# Reading a nanobody interface with ribosomal protein bS16

The starting design is a nanobody that lays its three CDR loops and part of its framework against a largely basic face of the target, small ribosomal subunit protein bS16. All structures and outcomes here come from a structure prediction model, and binding has not been measured.

Target: MVTIRLARHGAKKRPFYQVVVADSRNARNGRFIERVGFFNPIASEKEEGTRLDLDRIAHWVGQGATISDRVAALIKEVNKAA

Starting design: QVQLVESGGGMVQPGGSLRLSCAASGFTISDYVMSWVRRAPGKGPEWVSTIYSGGGPTYYADSVKGRFTISRDNAKNTLYLQMNSLKPEDTALYYCAREDEDSDDMDDPDYWGQGTQVTVSS

Co-folded model of the target and the binder:
């Protein structure tokens, strides 16, 4: 099963996430198919906190990928700001 | 050893309120990204809310936004979920979860408790 999810990076007190398309069978090995954005929850006002490649996300959803709840919330946030 | 113990669940009528607690031991709760996740009968896990480490913001699922508030008390090493205006669809087993530095999107949390049951019924 292919999912669009957050992959945690950064440090314990400085979380940072890549938004990745991954096969759930291989997610534990750190492998993913494509990076489609990032999310920095502690970004300053000067920094871009969230970037999503909505065209690539839509492509994968059209191929049957599921979207995690947290990524779905980010998509809604990005669409509201547009 | 890392432990998370949820409490504060119970039976409440629609429109009522509950405050869930998650007592943490074996780590400092303010250092970690913490989440509430719930499981309704016959359903998979549903993300409810996250409070980010590093003084970061709080985030909520649309279904609970405006009604639920996630917080933590660092002196007590405890995470809270204040639930107001409860609805029957909020009925679920509620878990708190700790996200490690290399964790995924809470699909497979490294640490979570046994859960506390919330039942909203007239």
């Amino acid at each position: 099963m292919v999912t669009i999810r957050l992959a945690r990076h950064g440090a314990k007190k400085r979380p940072f996430y890549q938004v990745v398309v991954a096969d759930s069978r291989n997610a534990r090995n750190g492998r993913f198919i494509e990076r489609v954005g990032f999310f920095n929850p502690i970004a300053s006002e000067k920094e871009e906190g969230t970037r999503l490649d909505l065209d690539r996300i839509a492509h994968w959803v059209g191929q049957g990928a599921t979207i995690s709840d947290r990524v779905a919330a980010l998509i809604k946030e990005v669409n509201k700001a547009a | 050893q890392v432990q998370l113990v949820e409490s504060g669940g119970g039976m409440v009528q629609p429109g009522g309120s509950l405050r869930l607690s998650c007592a943490a031991s074996g780590f400092t709760i303010s250092d970690y990204v913490m989440s509430w996740v719930r499981r309704a009968p016959g359903k998979g896990p549903e993300w409810v809310s996250t409070i980010y480490s590093g003084g970061g913001p709080t985030y909520y699922a649309d279904s609970v936004k405006g009604r639920f508030t996630i917080s933590r008390d660092n002196a007590k090493n405890t995470l809270y979920l204040q639930m107001n205006s409860l609805k029957p669809e909020d009925t679920a087993l509620y878990y708190c979860a700790r996200e490690d530095e290399d964790s995924d999107d809470m699909d497979d949390p490294d640490y979570w408790g046994q859960g506390t049951q919330v039942t909203v019924s007239s």

Numbering is sequential along each chain, not an antibody scheme. CDR1 lies against target Lys12, Lys13 and Pro15, while CDR2 covers target Tyr17, Phe39 and Pro41. The acidic CDR3 meets target Arg5, Arg8 and Arg70, and the framework rests on a helix. Each trial edits the incumbent, the best binder design so far.

## Trial 1

What do Tyr52Ile and Glu99Ile do? Tyr52 contacts target Tyr17, Phe39 and Pro41 and hydrogen-bonds to Arg70. Glu99 forms salt bridges with target Arg8 and Arg70 and hydrogen-bonds to Tyr17.

Predicted affinity falls sharply, and the model cannot place the binder reliably. Removing an acid from between two arginines is a plausible cause, though the edits are not separated.

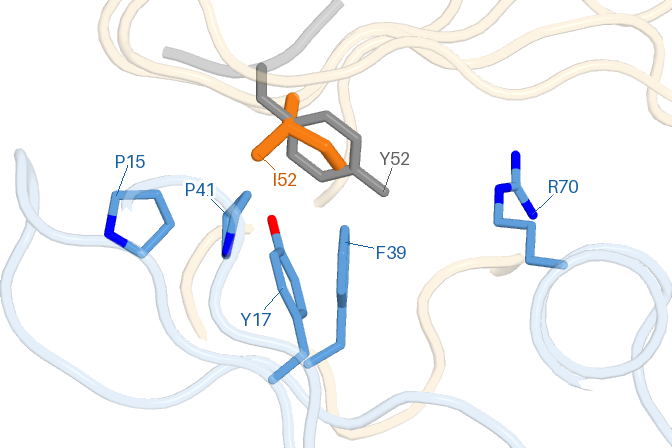
Tyr52Ile near target Tyr17, Phe39 and Pro41, with the old side chain gray, the new one orange and target residues blue. In every panel, a dashed line is a polar contact in that particular model; only those that persist from model to model count as bonds in the text.

## Trial 2

Binder Asp31 touches target Lys12 and pairs with Lys13, while Glu99 bridges target Arg8 and Arg70. How do Asp31Arg and Glu99Tyr fare?

The variant is predicted to bind far more weakly, with no dependable arrangement. Both edits remove negative charge facing basic residues, and the new arginine may add repulsion.

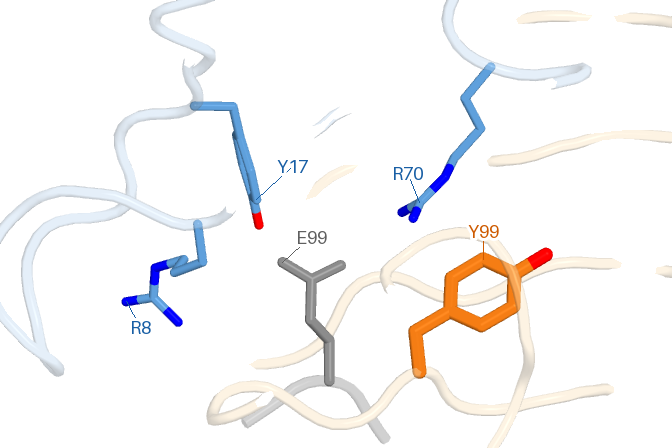
Glu99Tyr beside target Arg8, Tyr17 and Arg70.

## Trial 3

What follows from Tyr32Gln and Tyr52Trp? Tyr32 leans on target Lys12, and Tyr52 on target Tyr17, Phe39 and Pro41.

Binding becomes much less likely, by the model, and the geometry is uncertain. Tryptophan may be too bulky here, or glutamine may cover the lysine less well than a ring.

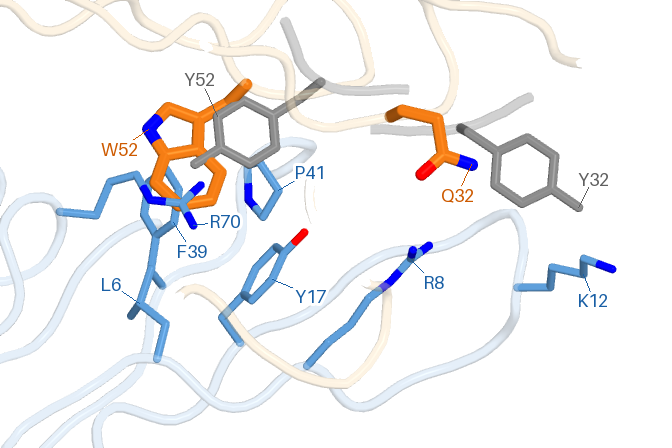
Tyr52Trp and Tyr32Gln with target Lys12, Tyr17, Phe39 and Pro41.

## Trial 4

Binder Tyr52 covers the patch around target Phe39, whereas Asp100 only grazes target Arg8. What happens with Tyr52Glu and Asp100Asn?

Predicted affinity drops steeply, leaving no trustworthy complex, and the start remains the incumbent. Even on a basic target, a carboxylate probably loses too much hydration against this mostly nonpolar patch.

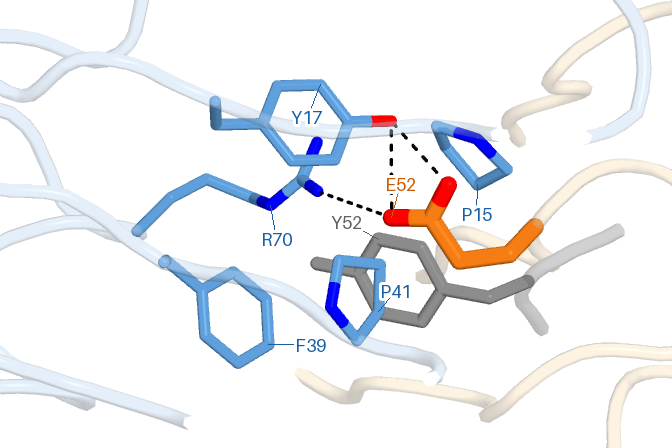
Tyr52Glu facing target Pro15, Tyr17, Phe39 and Pro41.

## Trial 5

What about Asp100Asn with Met106Pro? Asp100 has only marginal contact with target Arg8, as Met106 does with target Arg70.

This design is predicted to bind more tightly and becomes the incumbent. Asn100 stays peripheral, but Pro106 nestles against target Leu6, Tyr17 and Arg70, its backbone hydrogen-bonding to that arginine. Binder Glu101 and Asp107 gain salt bridges to target Arg8 and Arg70 respectively, and binder Asp104 pairs backbones with Arg8. Binder Tyr52, Ser53 and Asp105 lose hydrogen bonds. Proline may stiffen CDR3 in a complementary shape, although Asn100 could also contribute.

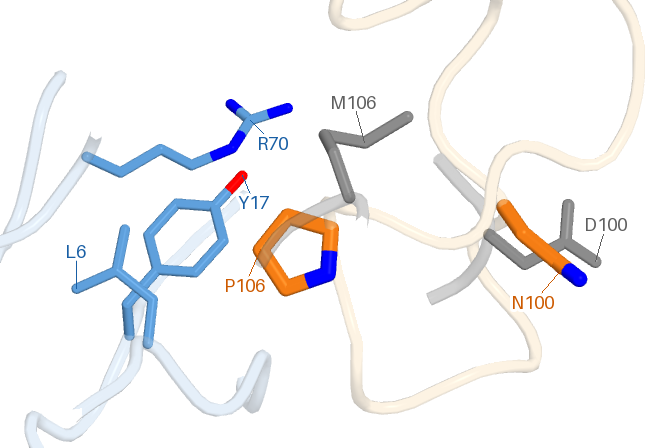
Met106Pro and Asp100Asn with target Leu6, Tyr17 and Arg70.

## Trial 6

Binder Ile29 makes no lasting target contact, and Ser53 skims target Lys13, Pro15 and Ile42. What is the effect of Ile29Leu and Ser53Asp?

Predicted affinity is about unchanged, so the incumbent stays. Asp53 touches target Lys13 without forming a salt bridge, and the contacts gained and lost elsewhere apparently add up to little.

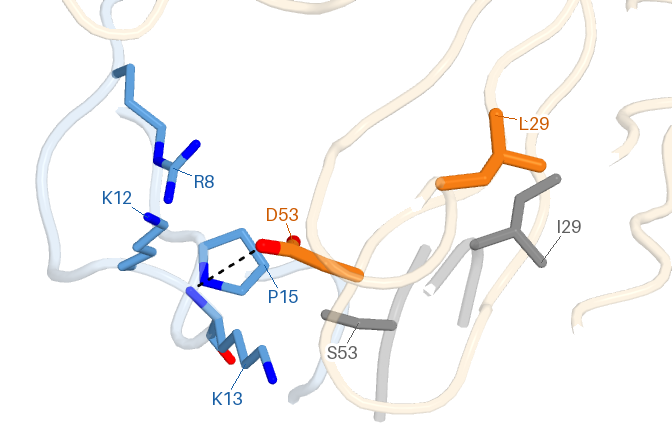
Ser53Asp and Ile29Leu with target Lys12, Lys13 and Pro15.

## Trial 7

How do Tyr59Leu and Glu99Tyr compare with the incumbent? Tyr59 now rests on target Phe39, Leu74 and Glu77, while Glu99 bonds to target Arg8 and Tyr17.

The variant is far less likely to bind, by the model, which finds no convincing placement. Glu99Tyr is shared with trial 2, casting suspicion on the lost acid, though losing the ring at 59 may matter too.

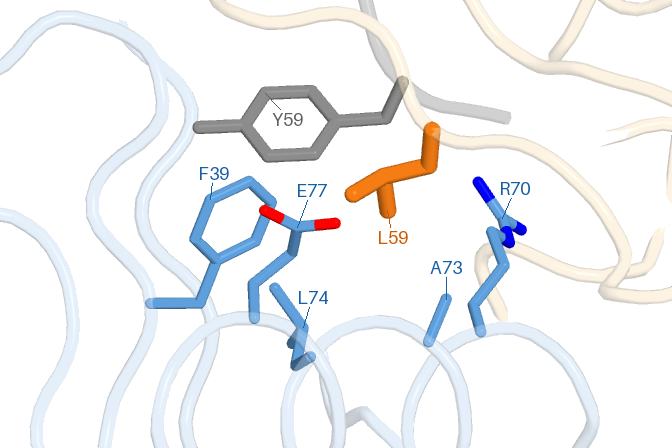
Tyr59Leu near target Phe39, Leu74 and Glu77.

## Trial 8

Binder Tyr52 contacts target Tyr17, Phe39 and Pro41, and Gly55 has no regular partner. What comes of Tyr52Ile and Gly55Arg?

Predicted affinity rises, and both edits carry forward. Ile52 sits against target Pro15 and Pro41, while Arg55 makes no consistent contact. Binder Tyr59 trades target Leu74 for Pro41, hydrogen-bonding to its backbone, and the backbone of binder Trp47 bonds to target Asp69. A compact hydrophobe may suit the prolines, though an indirect effect of Arg55 is possible. In hindsight, Glu99Ile looks the likelier culprit in trial 1.

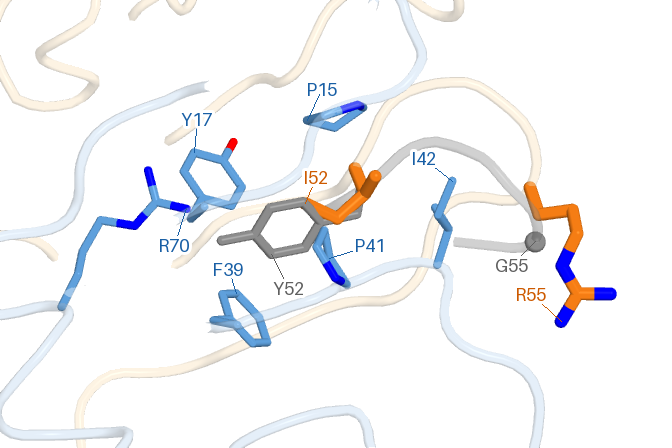
Tyr52Ile and Gly55Arg with target Pro15, Phe39 and Pro41.

## Trial 9

What do Ser53Gly and Asp104Gln change? Ser53 brushes target Lys13 and Pro15. Asp104 forms a salt bridge with target Arg5 and hydrogen-bonds to Arg5 and the backbones of target Arg8 and Gly30.

The design is predicted to bind more weakly. Gln104 keeps the bonds made by its backbone but loses the salt bridge and the Gly30 bond, which may explain the decline. Gly53 has no stable contact and could loosen CDR2.

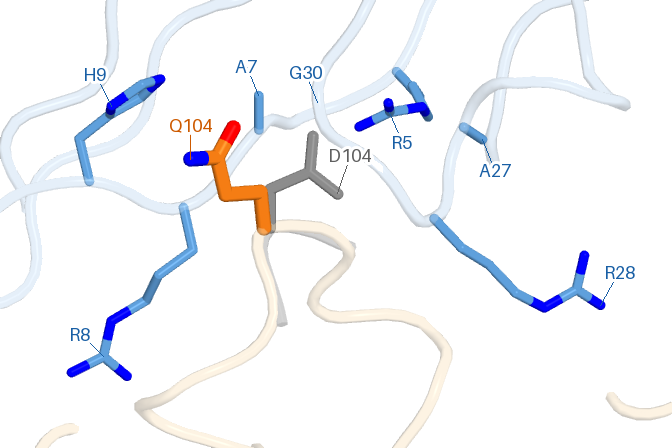
Asp104Gln among target Arg5, Arg8 and Gly30.

## Trial 10

Binder Tyr59 lies on target Phe39 and Pro41, bonding to the latter's backbone. Binder Glu101 pairs with target Arg8 and touches Lys12. Where do Tyr59Phe and Glu101Pro lead?

Predicted affinity rises, giving a new incumbent. Phe59 and Pro101 retain the packing without those polar bonds, and binder Tyr32 gains a hydrogen bond to target Lys12. Perhaps the lost bonds scarcely repaid the cost of shedding water, or proline steadies CDR3. Neither edit can take sole credit.

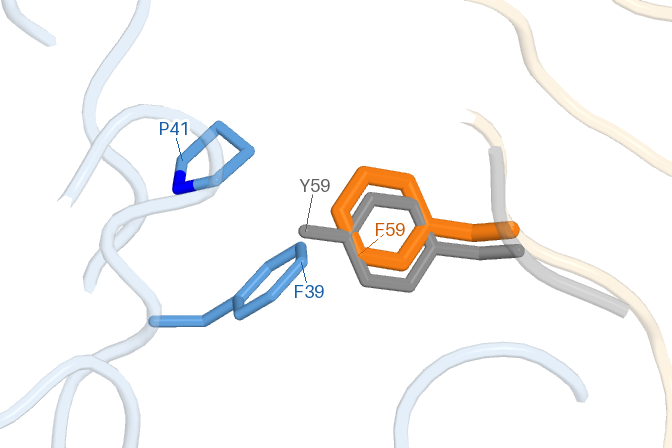
Tyr59Phe against target Phe39 and Pro41.

## Trial 11

What results from Val33Asp and Pro101Glu? Val33 touches target Pro15, and Pro101 touches target Lys12.

Predicted binding is much weaker. Asp33 gains a salt bridge with target Arg8 and a hydrogen bond to Tyr17 but leaves Pro15. Glu101 hardly reaches target Lys12, and binder Asp31 and Tyr32 lose contacts with that lysine-bearing loop. The new acid at 33 may compete with binder Glu99 for partners while sacrificing nonpolar contact.

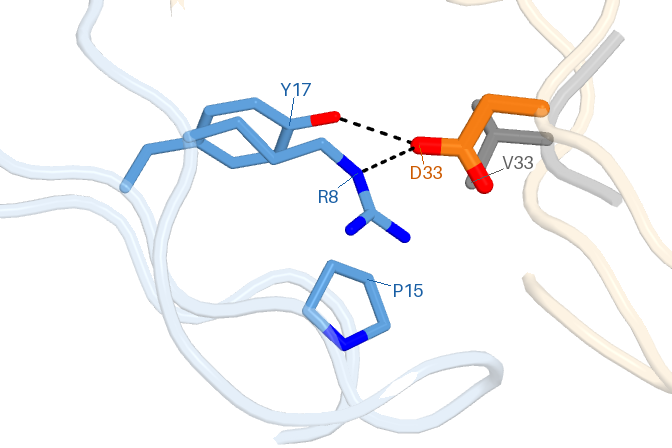
Val33Asp near target Arg8, Pro15 and Tyr17.

## Trial 12

Binder Val33 meets target Pro15, and Asp105 lies along target Arg5. How does the interface respond to Val33Tyr and Asp105Trp?

By the model, binding is far less likely, and no reliable complex emerges. Either large ring could crowd a site that accommodates a small side chain.

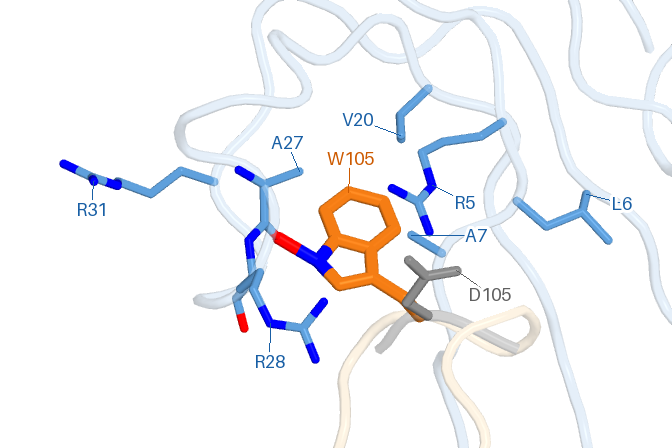
Asp105Trp with target Arg5, Leu6 and Arg28.

## Trial 13

What happens with Phe59Tyr and Glu99Ile? Phe59 covers target Phe39 and Pro41, while Glu99 engages target Arg8, Tyr17 and Arg70.

Predicted affinity falls a long way, and the binder's position becomes uncertain. Earlier incumbents carry Tyr59, so the likelier cause is Ile99, whose side chain can neither balance charge nor accept a hydrogen bond.

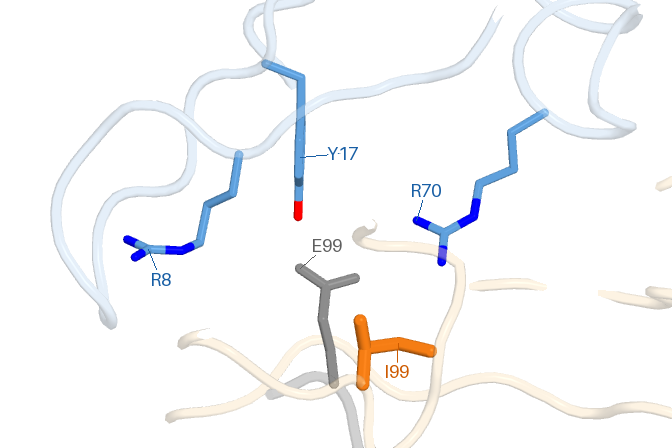
Glu99Ile beside target Arg8, Tyr17 and Arg70.

## Trial 14

Binder Ile52 touches target Pro15 and Pro41, and Asp105 touches target Arg5. How do Ile52Met and Asp105Glu fare?

The variant is predicted to bind more weakly. Met52 keeps Pro41 but loses Pro15, while Glu105 still meets Arg5. Branched isoleucine may fit better, and both replacements have more flexibility to give up on binding.

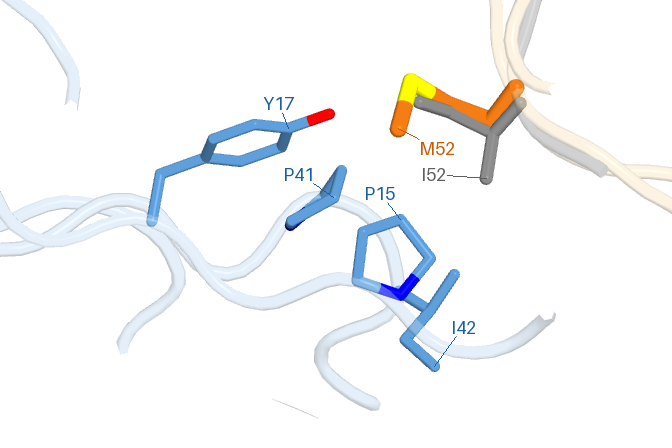
Ile52Met near target Pro15 and Pro41.

## Trial 15

What do Pro57Phe and Ser103Trp bring? Pro57 lightly contacts target Pro41 and Ile42, and Ser103 just reaches target Arg8.

Predicted affinity falls heavily. With no credible new structure, contacts cannot explain why. Added bulk or the loss of proline's constraint might distort the loops.

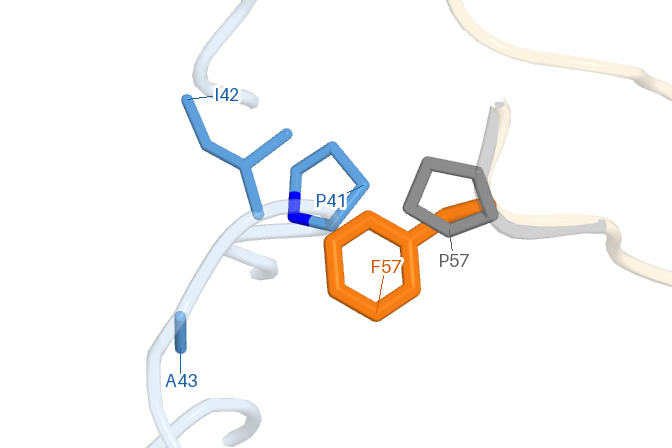
Pro57Phe laid onto the incumbent's pose, beside target Pro41, Ile42 and Ala43.

## Trial 16

Binder Glu99 links target Arg8, Tyr17 and Arg70, and Pro101 rests on target Lys12. What is the result of Glu99Gly with Pro101Glu?

The design is much less likely to bind, by the model, and has no well-defined placement. Net charge is unchanged, suggesting that an acid at 101 cannot stand in for one at 99.

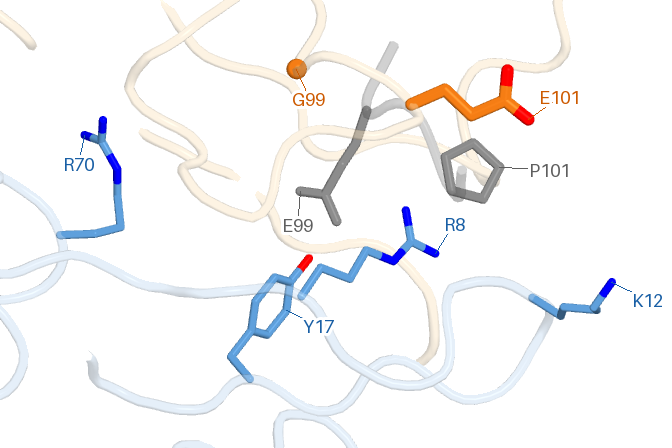
Glu99Gly and Pro101Glu with target Arg8, Lys12, Tyr17 and Arg70.

## Trial 17

What follows from Pro57Thr and Asp107Phe? Pro57 sits at the fringe of target Pro41 and Ile42, and Asp107 forms a salt bridge with target Arg70.

Predicted binding is far weaker, and the model settles on no clear complex. The lost salt bridge is a plausible cause, but Pro57 is also replaced in trial 15 and may matter for loop shape.

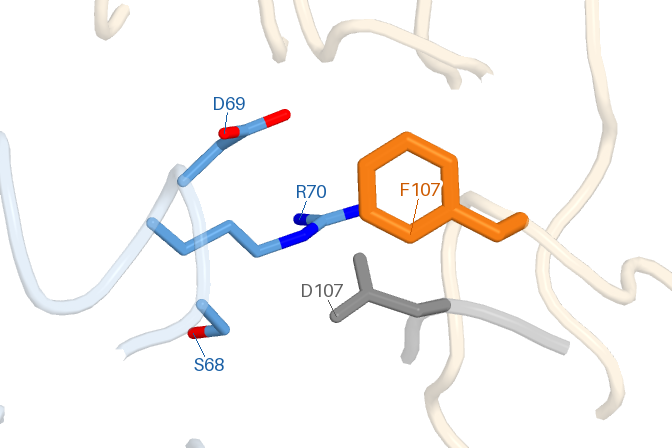
Asp107Phe laid onto the incumbent's pose, near target Ser68, Asp69 and Arg70.

## Trial 18

Binder Pro101 contacts target Lys12, while Asp104 pairs its charge with target Arg5 and its backbone with Arg8. What do Pro101Glu and Asp104Gly do?

Predicted affinity falls, and the incumbent stands. Glu101 regains its salt bridge with Arg8, while Gly104 makes only backbone hydrogen bonds, to Arg5 and Arg8. As in trial 9, losing the acid at 104 may be costly, and both edits probably make CDR3 more flexible.

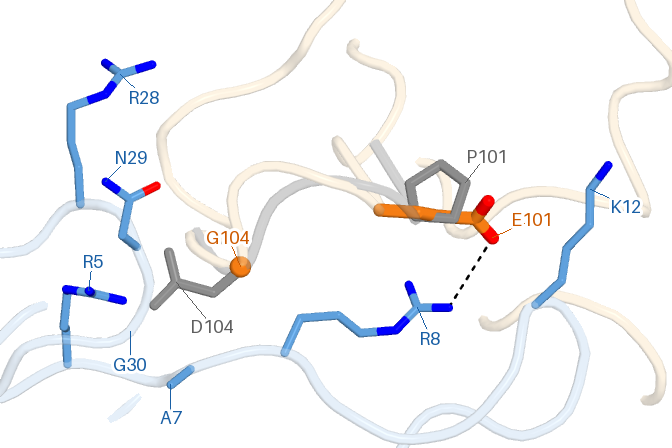
Asp104Gly and Pro101Glu with target Arg5, Arg8 and Lys12.

## What bS16 wants from a binder

The best design is that of trial 10, carrying Tyr52Ile, Gly55Arg, Tyr59Phe, Asp100Asn, Glu101Pro and Met106Pro. It is predicted to bind far more tightly than the start, with moderate confidence in the modelled interface.

Final design: QVQLVESGGGMVQPGGSLRLSCAASGFTISDYVMSWVRRAPGKGPEWVSTIISGRGPTFYADSVKGRFTISRDNAKNTLYLQMNSLKPEDTALYYCARENPDSDDPDDPDYWGQGTQVTVSS

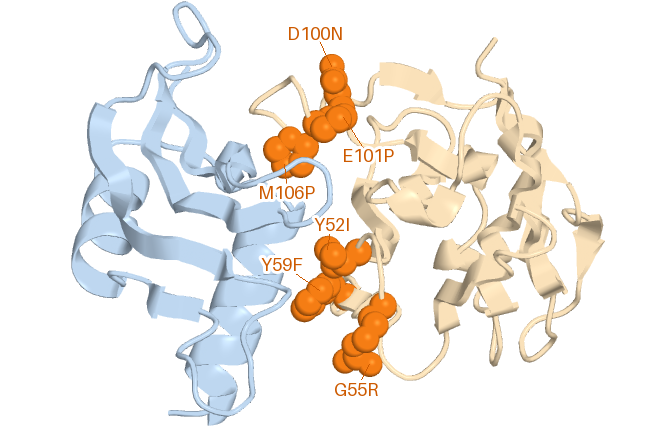
The final complex, with the target pale blue, the binder pale orange and side chains that differ from the start as orange spheres.

The predictions favor precisely placed acids on the binder. Glu99, facing target Arg8, Tyr17 and Arg70, has the strongest case, since every variant lacking it fares far worse. Asp104 faces target Arg5, Asp107 target Arg70, and Asp31 target Lys13. Because the edits come in pairs, each single-position preference is an inference.

Around these charges, the predictions favor well-fitted nonpolar side chains: Val33 on target Pro15, Ile52 between target Pro15 and Pro41, and Phe59 over target Phe39 and Pro41. Binder prolines at 101 and 106 provide packing and may hold CDR3 in shape. Framework Trp47, Asp62 and Lys65 contact the target helix but remain untested.

The predictions argue against removing the acids that anchor the interface, putting acids at binder positions 33 or 52, and replacing small loop residues with large rings. On this basic surface, they favor negative charge where it meets a partner without displacing nonpolar packing.